The target was a cytochrome c domain-containing protein from Leptospiraceae, possibly a single domain of it, and the binder was a nanobody.

Target sequence: MKYLLAMPFVLLLSCTSAQVKTKDDARAAEIWLAACSFCHGVDGKPPAEWADKGMRKFGTFGMKMGFFFGGDKMRAGIARTIAEGKGTEMRPFKGHLTDAEIAALVRHIESL

Starting nanobody: EVQLVESGGGLVQAGGSLRLSCVASGIDSGLDFVAWYRQPPGNERDWVATIWDGRTHYADSVKGRFTVSRDNAKNTLYLQMNSLEPEDTATYYCWDLDRNIWGQGTLVTVSS

The predicted pose of the binder on its target:
């Protein structure tokens, strides 16, 4: 009665969850609530006031396809919109949020 | 060094009012991008209100009952809370989003 333990594998414990939350990601979730959600909705689905003005939903199939095909170009476009604002209703965040915080908000939007 | 100190919490009966203060020290400019959060006992922090560039936004649960204001000459943010309900019981925090600094909180207890 002998056990052969030829299991050399330690790397299996290194399950890289795709969801390593950074400080910037935790902070982006708080910024989302305090600075974004009153227009875009907590879940990326705008309240009726903003939806009636044509505000886009996040987390849609179209946006997921945009991230898949656009990759970093789409991410950069969203980051630029956050930094510079859009139209008269979305104020620029440049000077109020760092580039790292804006990048984390883009990741937050992508995760919706 | 910049610090935020909340005050004005206490015990109040349902239907009552309280005014919270958040005093900033060690800043060279006013409080321009600031939020109130609250943490109910045993729960996560929830967003309450934001003031940015003179514009105010409120969570639906407090809209019409709470008013945020500021006095930049005193580096002070206020939260006027009217028509208080037991569900408003929480530790209230101010957060300076530009500086990423939180206060230590002030406890509000609303009894029925």
């Amino acid at each position: 009665m002998k056990y052969l333990l030829a299991m050399p594998f330690v790397l299996l414990l290194s399950c890289t969850s795709a969801q390593v939350k950074t400080k910037d990601d935790a902070r982006a979730a708080e910024i989302w609530l305090a600075a974004c959600s009153f227009c875009h909705g907590v879940d990326g689905k705008p309240p009726a006031e903003w939806a009636d003005k044509g505000m886009r939903k996040f987390g849609t199939f179209g946006m997921k396809m945009g991230f898949f095909f656009g990759g970093d170009k789409m991410r950069a476009g969203i980051a630029r919109t956050i930094a510079e604002g859009k139209g008269t209703e979305m104020r620029p965040f440049k000077g109020h949020l760092t580039d790292a915080e804006i990048a984390a908000l883009v990741r937050h939007i992508e995760s919706l | 060094e910049v610090q935020l100190v909340e005050s004005g919490g206490g015990l109040v009966q349902a239907g009552g009012s309280l005014r919270l203060s958040c005093v900033a020290s060690g800043i060279d400019s006013g409080l321009d991008f600031v939020a109130w959060y609250r943490q109910p006992p045993g729960n996560e922090r929830d967003w309450v209100a934001t003031i940015w560039d003179g514009r105010t936004h409120y969570a639906d649960s407090v809209k019409g009952r709470f008013t945020v204001s500021r006095d930049n000459a005193k580096n002070t943010l206020y939260l006027q809370m009217n028509s208080l309900e037991p569900e408003d019981t929480a530790t209230y925090y101010c957060w300076d989003l530009d500086r990423n600094i939180w206060g230590q909180g002030t406890l509000v207890t609303v009894s029925s």

The target's site comprised the helical residues R27, E30, I31, L33, A34, A35, S37, F38 and E101, and the loop residues R91, P92, F93, H96 and L97. Numbering is sequential along each chain rather than by an antibody scheme, and every swap was made in the binder. All structures and outcomes were computed rather than measured, and real binding may differ.

## Trial 1: A35→G

The binder's A35, in CDR1, only grazed target A34. Predicted binding after A35→G was far worse than that of the starting design, and no reliable pose emerged. So light a contact hardly explains this, although glycine may have loosened the binder's own structure.

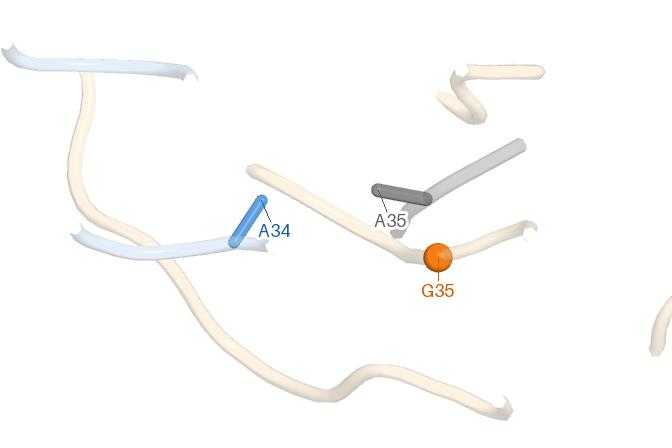
A35→G beside target A34, with the old side chain in gray, the new one in orange and the target in blue. These views use one predicted model apiece and draw its polar contacts as dashes; the text follows the consensus of the predictions, so the two can differ.

## Trial 2: H57→F + L97→K

H57 in CDR2 rested against target F38, and the binder's L97 in CDR3 hydrogen-bonded through its backbone to target R27. For this variant, binding probably deteriorated sharply. Its placement was uncertain. A lysine near R27 might have been repelled, but the two swaps could not be separated.

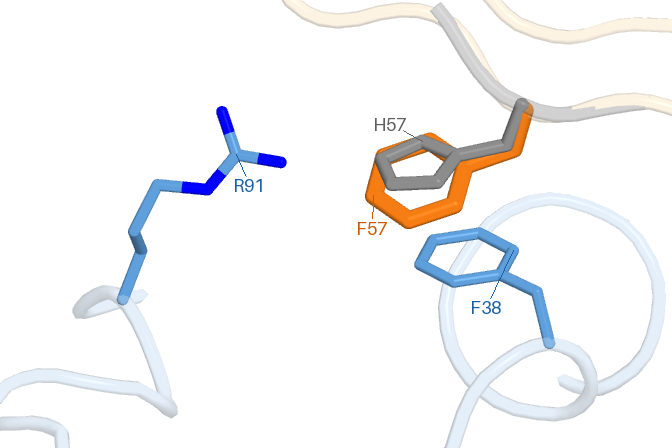
H57→F near target F38 and R91, with the variant laid onto the earlier pose.

## Trial 3: T50→A

T50 in CDR2 formed a hydrogen bond to the backbone of target A34. The predicted outcome of replacing it with alanine was a steep decline, with no dependable pose. Alanine lacks a hydroxyl, so the lost bond was a likely cause.

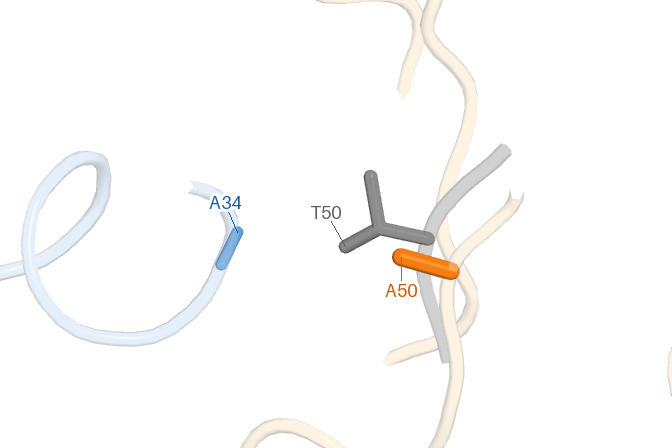
T50→A beside target A34.

## Trial 4: R55→K + W95→R

R55 in CDR2 lay against the like-charged target R91, while W95 in CDR3 covered target E30 and I31. When both were swapped, the modelled complex was about as tight as before, and neither swap was kept.

K55 remained against R91. R95 formed a salt bridge with E30 but approached the positive target R27. Meanwhile, the binder's Y37 lost its hydrogen bond to the E30 backbone and its packing on target A34, and the binder's R45 lost its salt bridge with E30. Gains and losses may have cancelled.

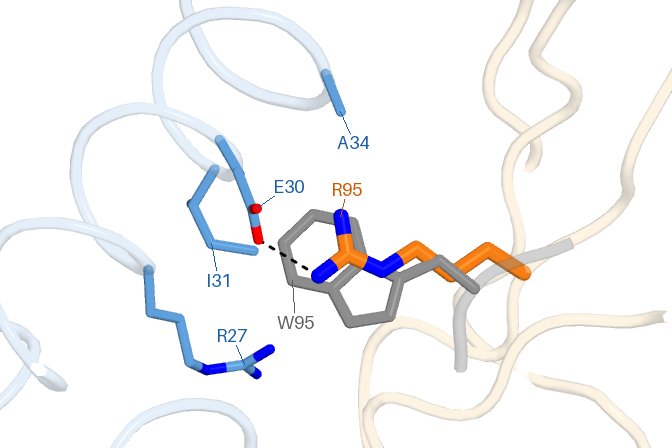
W95→R among target R27, E30, I31 and A34.

## Trial 5: F33→N

F33 in CDR1 nestled against target A35, F93 and H96. Predicted binding after F33→N was worse than that of the starting design. N33 hydrogen-bonded to H96, and the binder's D98 gained packing there, but these contacts apparently could not replace a ring on a largely nonpolar patch.

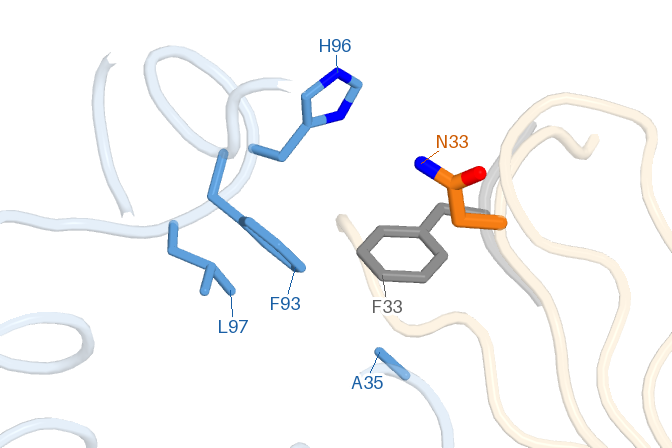
F33→N facing target A35, F93, H96 and L97.

## Trial 6: D28→G + D98→S

D28 in CDR1 had no lasting target contact, and D98 in CDR3 hydrogen-bonded to target H96. For this variant, binding probably improved, and it became the best design so far.

S98 retained the bond, while G28 stayed clear of the target. The contacts therefore did not explain the gain. Shedding negative charge or altering loop shape may have helped, but neither swap could be credited alone.

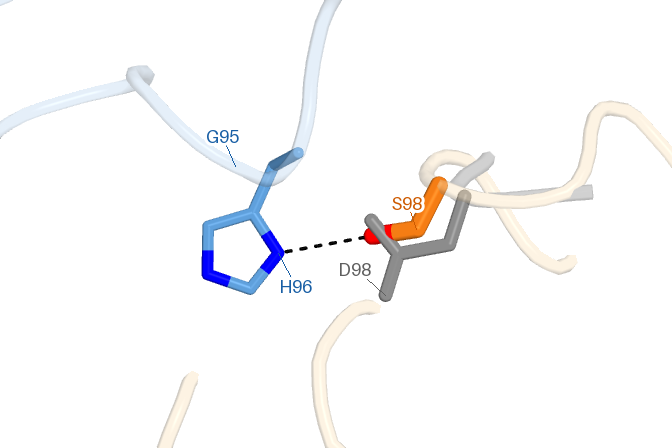
D98→S near target G95 and H96.

## Trial 7: T50→G + L97→I

The binder's T50 touched target A34 and bonded to its backbone, while the binder's L97 made its backbone bond to target R27. The predicted outcome of swapping both was a large decline, without a trustworthy pose. Glycine, like alanine, removed the hydroxyl at position 50, but this trial could not distinguish that loss from any effect of isoleucine.

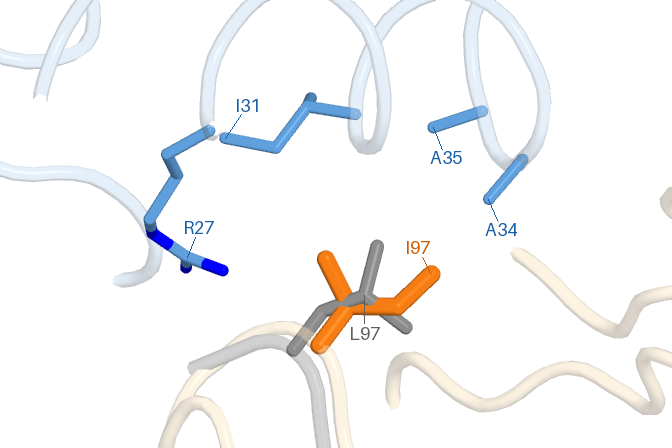
L97→I near target R27, I31, A34 and A35.

## Trial 8: L97→Y

The binder's L97 held target R27 through its main chain. When tyrosine was introduced, the complex was predicted to be much weaker, and the binder could not be placed with confidence. Tyrosine can make the same backbone bond, so its large ring was the likelier problem.

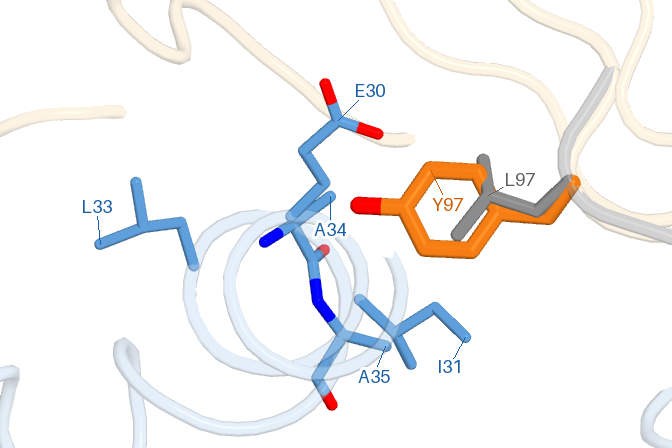
L97→Y near target E30, I31, L33, A34 and A35, with the variant laid onto the earlier pose.

## Trial 9: L97→W

The same leucine, backbone-bonded to target R27, was next replaced by tryptophan. Predicted binding was far worse than that of the best design so far, again with no settled pose. Together with tyrosine, this suggested little room for an aromatic ring.

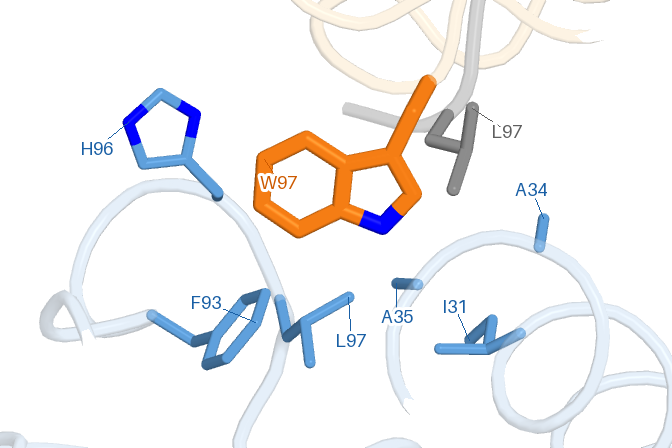
L97→W among target I31, A34, A35, F93, H96 and L97.

## Trial 10: F33→Q + W95→M

The binder's F33 lay on target A35, F93 and H96, and its W95 on target E30, I31 and A34. For this variant, binding probably deteriorated greatly, and no convincing pose was found. A polar residue at 33 had already fared poorly, which made glutamine suspect, although methionine's share was unknown.

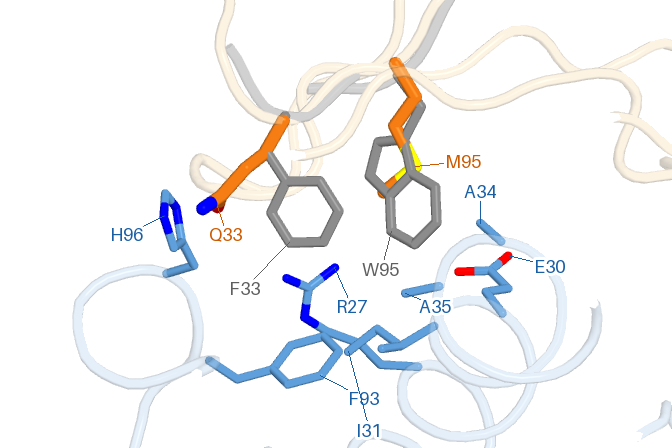
F33→Q + W95→M near target R27, E30, I31, A34, A35, F93 and H96, with the variant laid onto the earlier pose.

## Trial 11: L97→I

The binder's L97, with its backbone bond to target R27, was now changed to isoleucine alone. The predicted outcome was an improvement, and the swap joined D28→G + D98→S in the best design so far.

I97 brushed target I31, A34, H96 and L97, and the neighbouring binder residue S98 gained packing against H96. A compact, β-branched side chain may have seated CDR3 better. The result also pointed to T50→G as the damaging swap in trial 7.

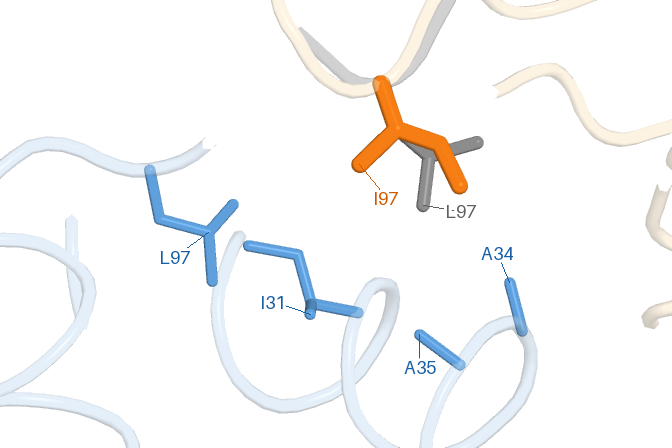
L97→I near target I31, A34, A35 and L97.

## Trial 12: N100→W

N100 in CDR3 lay against target R27 and hydrogen-bonded to it. When tryptophan was introduced, the modelled complex was far weaker and its arrangement uncertain. Asparagine's side-chain oxygen can accept a hydrogen bond from arginine, whereas tryptophan offers no such oxygen and may also have crowded the site.

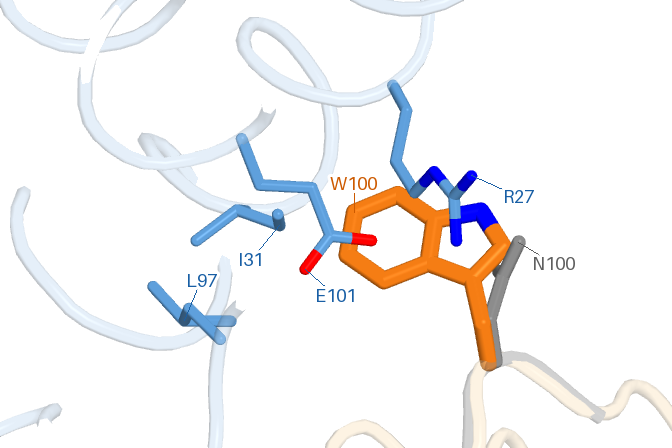
N100→W near target R27, I31, L97 and E101, with the variant laid onto the earlier pose.

## Trial 13: F33→W

The binder's F33 still sat against target A35, F93 and H96. Predicted binding after F33→W was worse than that of the best design so far. W33 kept those contacts and reached target L97, but the binder's S98 lost both its hydrogen bond and its packing with H96. The larger ring seemed to gain surface at CDR3's expense.

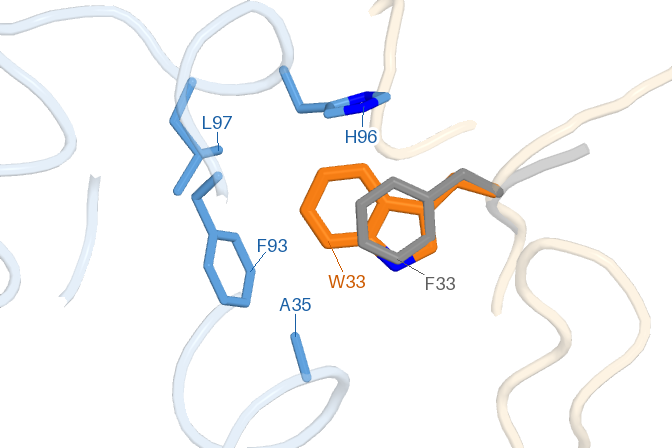
F33→W against target A35, F93, H96 and L97, with the old binder laid onto the new pose.

## Trial 14: W95→S

The binder's W95 now pressed against target R27, E30 and I31. For the W95→S variant, binding probably improved, and the swap was carried forward.

S95 made no persistent target contact, so no new interaction at this position explained the gain. Removing a bulky ring from between charged residues may have let the surrounding surface settle. The tryptophan's apparent dispensability also strengthened the suspicion of F33→Q in trial 10.

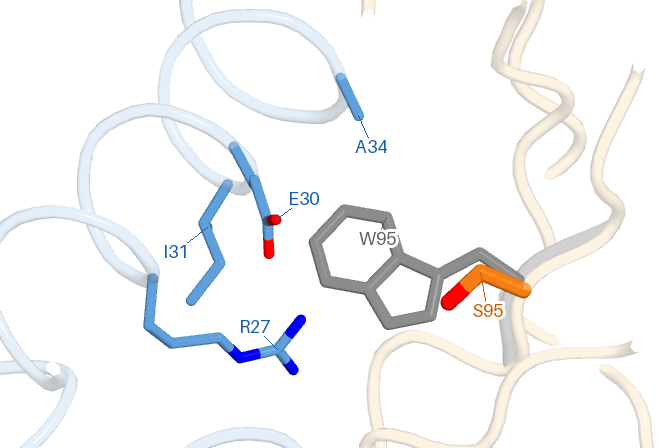
W95→S facing target R27, E30, I31 and A34.

## Trial 15: D32→N

D32 in CDR1 had no regular contact with the target. The predicted outcome of changing it to asparagine was essentially no change, and the swap was dropped. N32 was equally uninvolved, suggesting that charge mattered little here.

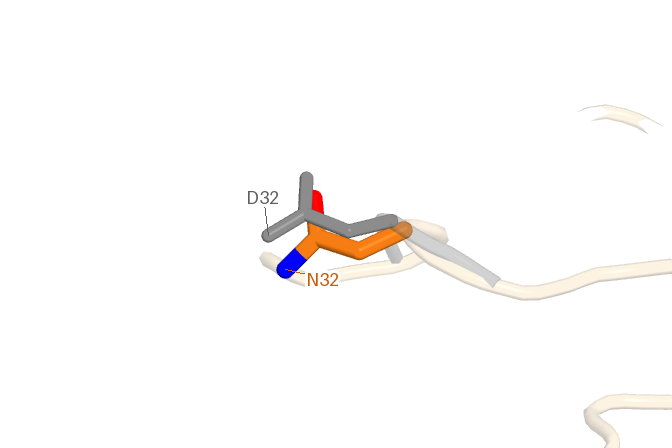
D32→N, with no target residue close enough to be drawn.

## Trial 16: G54→D

G54 in CDR2 made no sustained target contact. When aspartate was introduced, the modelled complex was about as tight as before, and glycine was retained. D54 did form a salt bridge with target R91, but such a pair may barely repay the cost of displacing water from both charges.

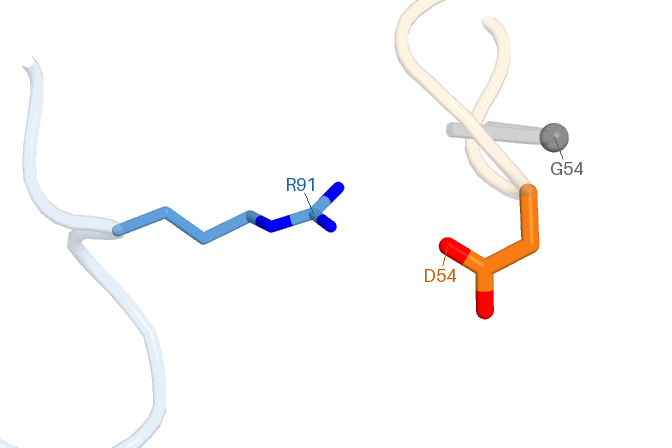
G54→D beside target R91.

## Trial 17: S29→A

S29 in CDR1 did not consistently touch the target. Predicted binding after S29→A was on par with that of the best design so far, which was left unchanged. A29 also stayed out of contact, so the hydroxyl appeared unimportant.

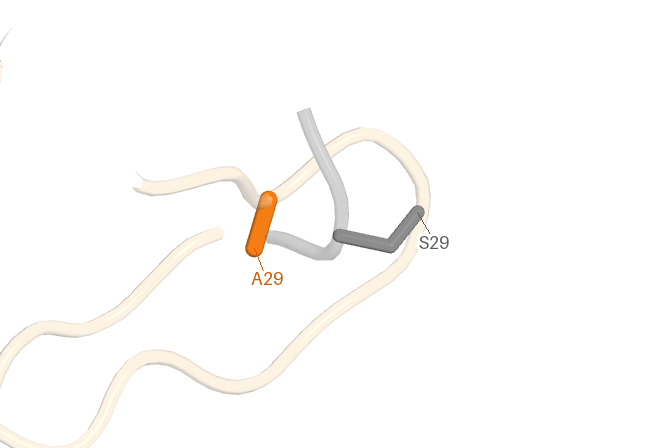
S29→A, with the old binder laid onto the new pose and no target residue close enough to be drawn.

## Trial 18: T50→V + R55→E

The binder's T50 bonded to the backbone of target A34, and its R55 lay near the like-charged target R91. For this variant, binding probably deteriorated severely, and both swaps were discarded.

E55 formed a salt bridge with R91, while V50 packed against target A34 and F38 without the hydrogen bond. Valine has threonine's shape but no hydroxyl, so the decline fitted the other swaps at 50, although a cost from E55 could not be excluded.

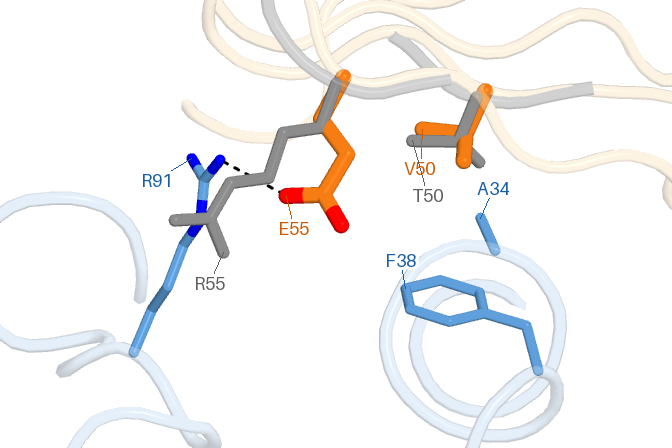
T50→V + R55→E near target A34, F38 and R91.

## What the target wants from a binder

The best design overall came from trial 14 and carried D28→G + W95→S + L97→I + D98→S. It was predicted to bind far better than the starting nanobody, with a confidently modelled interface.

Final sequence: EVQLVESGGGLVQAGGSLRLSCVASGIGSGLDFVAWYRQPPGNERDWVATIWDGRTHYADSVKGRFTVSRDNAKNTLYLQMNSLEPEDTATYYCSDISRNIWGQGTLVTVSS

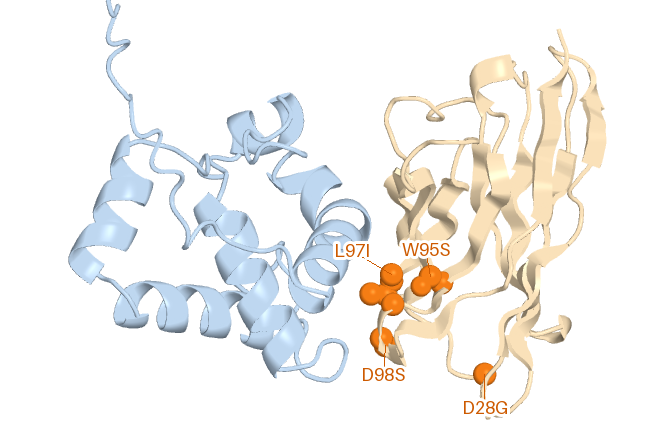
The final complex, with the target in pale blue, the binder in pale orange and the changed side chains as orange spheres.

On the helical face, the predictions favored threonine at binder position 50, whose hydroxyl reached the backbone of target A34. Around it, the binder's W47 lay on target L33, A34 and F38, its H57 on F38, and its Y37 and W102 on target E30, with Y37 also bonding to that residue's backbone. On the loop side, the binder's W52 contacted target R91 and F93, and its D53 formed a salt bridge with R91. None of these supporting residues was varied alone. Binder position 33 favored phenylalanine against target A35, F93 and H96, over both polar residues and a larger ring.

In CDR3, the predictions favored modest side chains: serine at 95, isoleucine at 97 with its backbone bonded to target R27, and asparagine at 100, also bonded to R27. Serine at 98 engaged target H96, though its benefit was never separated from that of D28→G.

The predictions argued against removing the hydroxyl at binder position 50, or introducing glycine at 35, a large aromatic residue at 97 or tryptophan at 100. Extra salt bridges to target E30 or R91 brought no predicted gain in the variants tried, so the advantage appeared to lie in close fit and well-placed hydrogen bonds.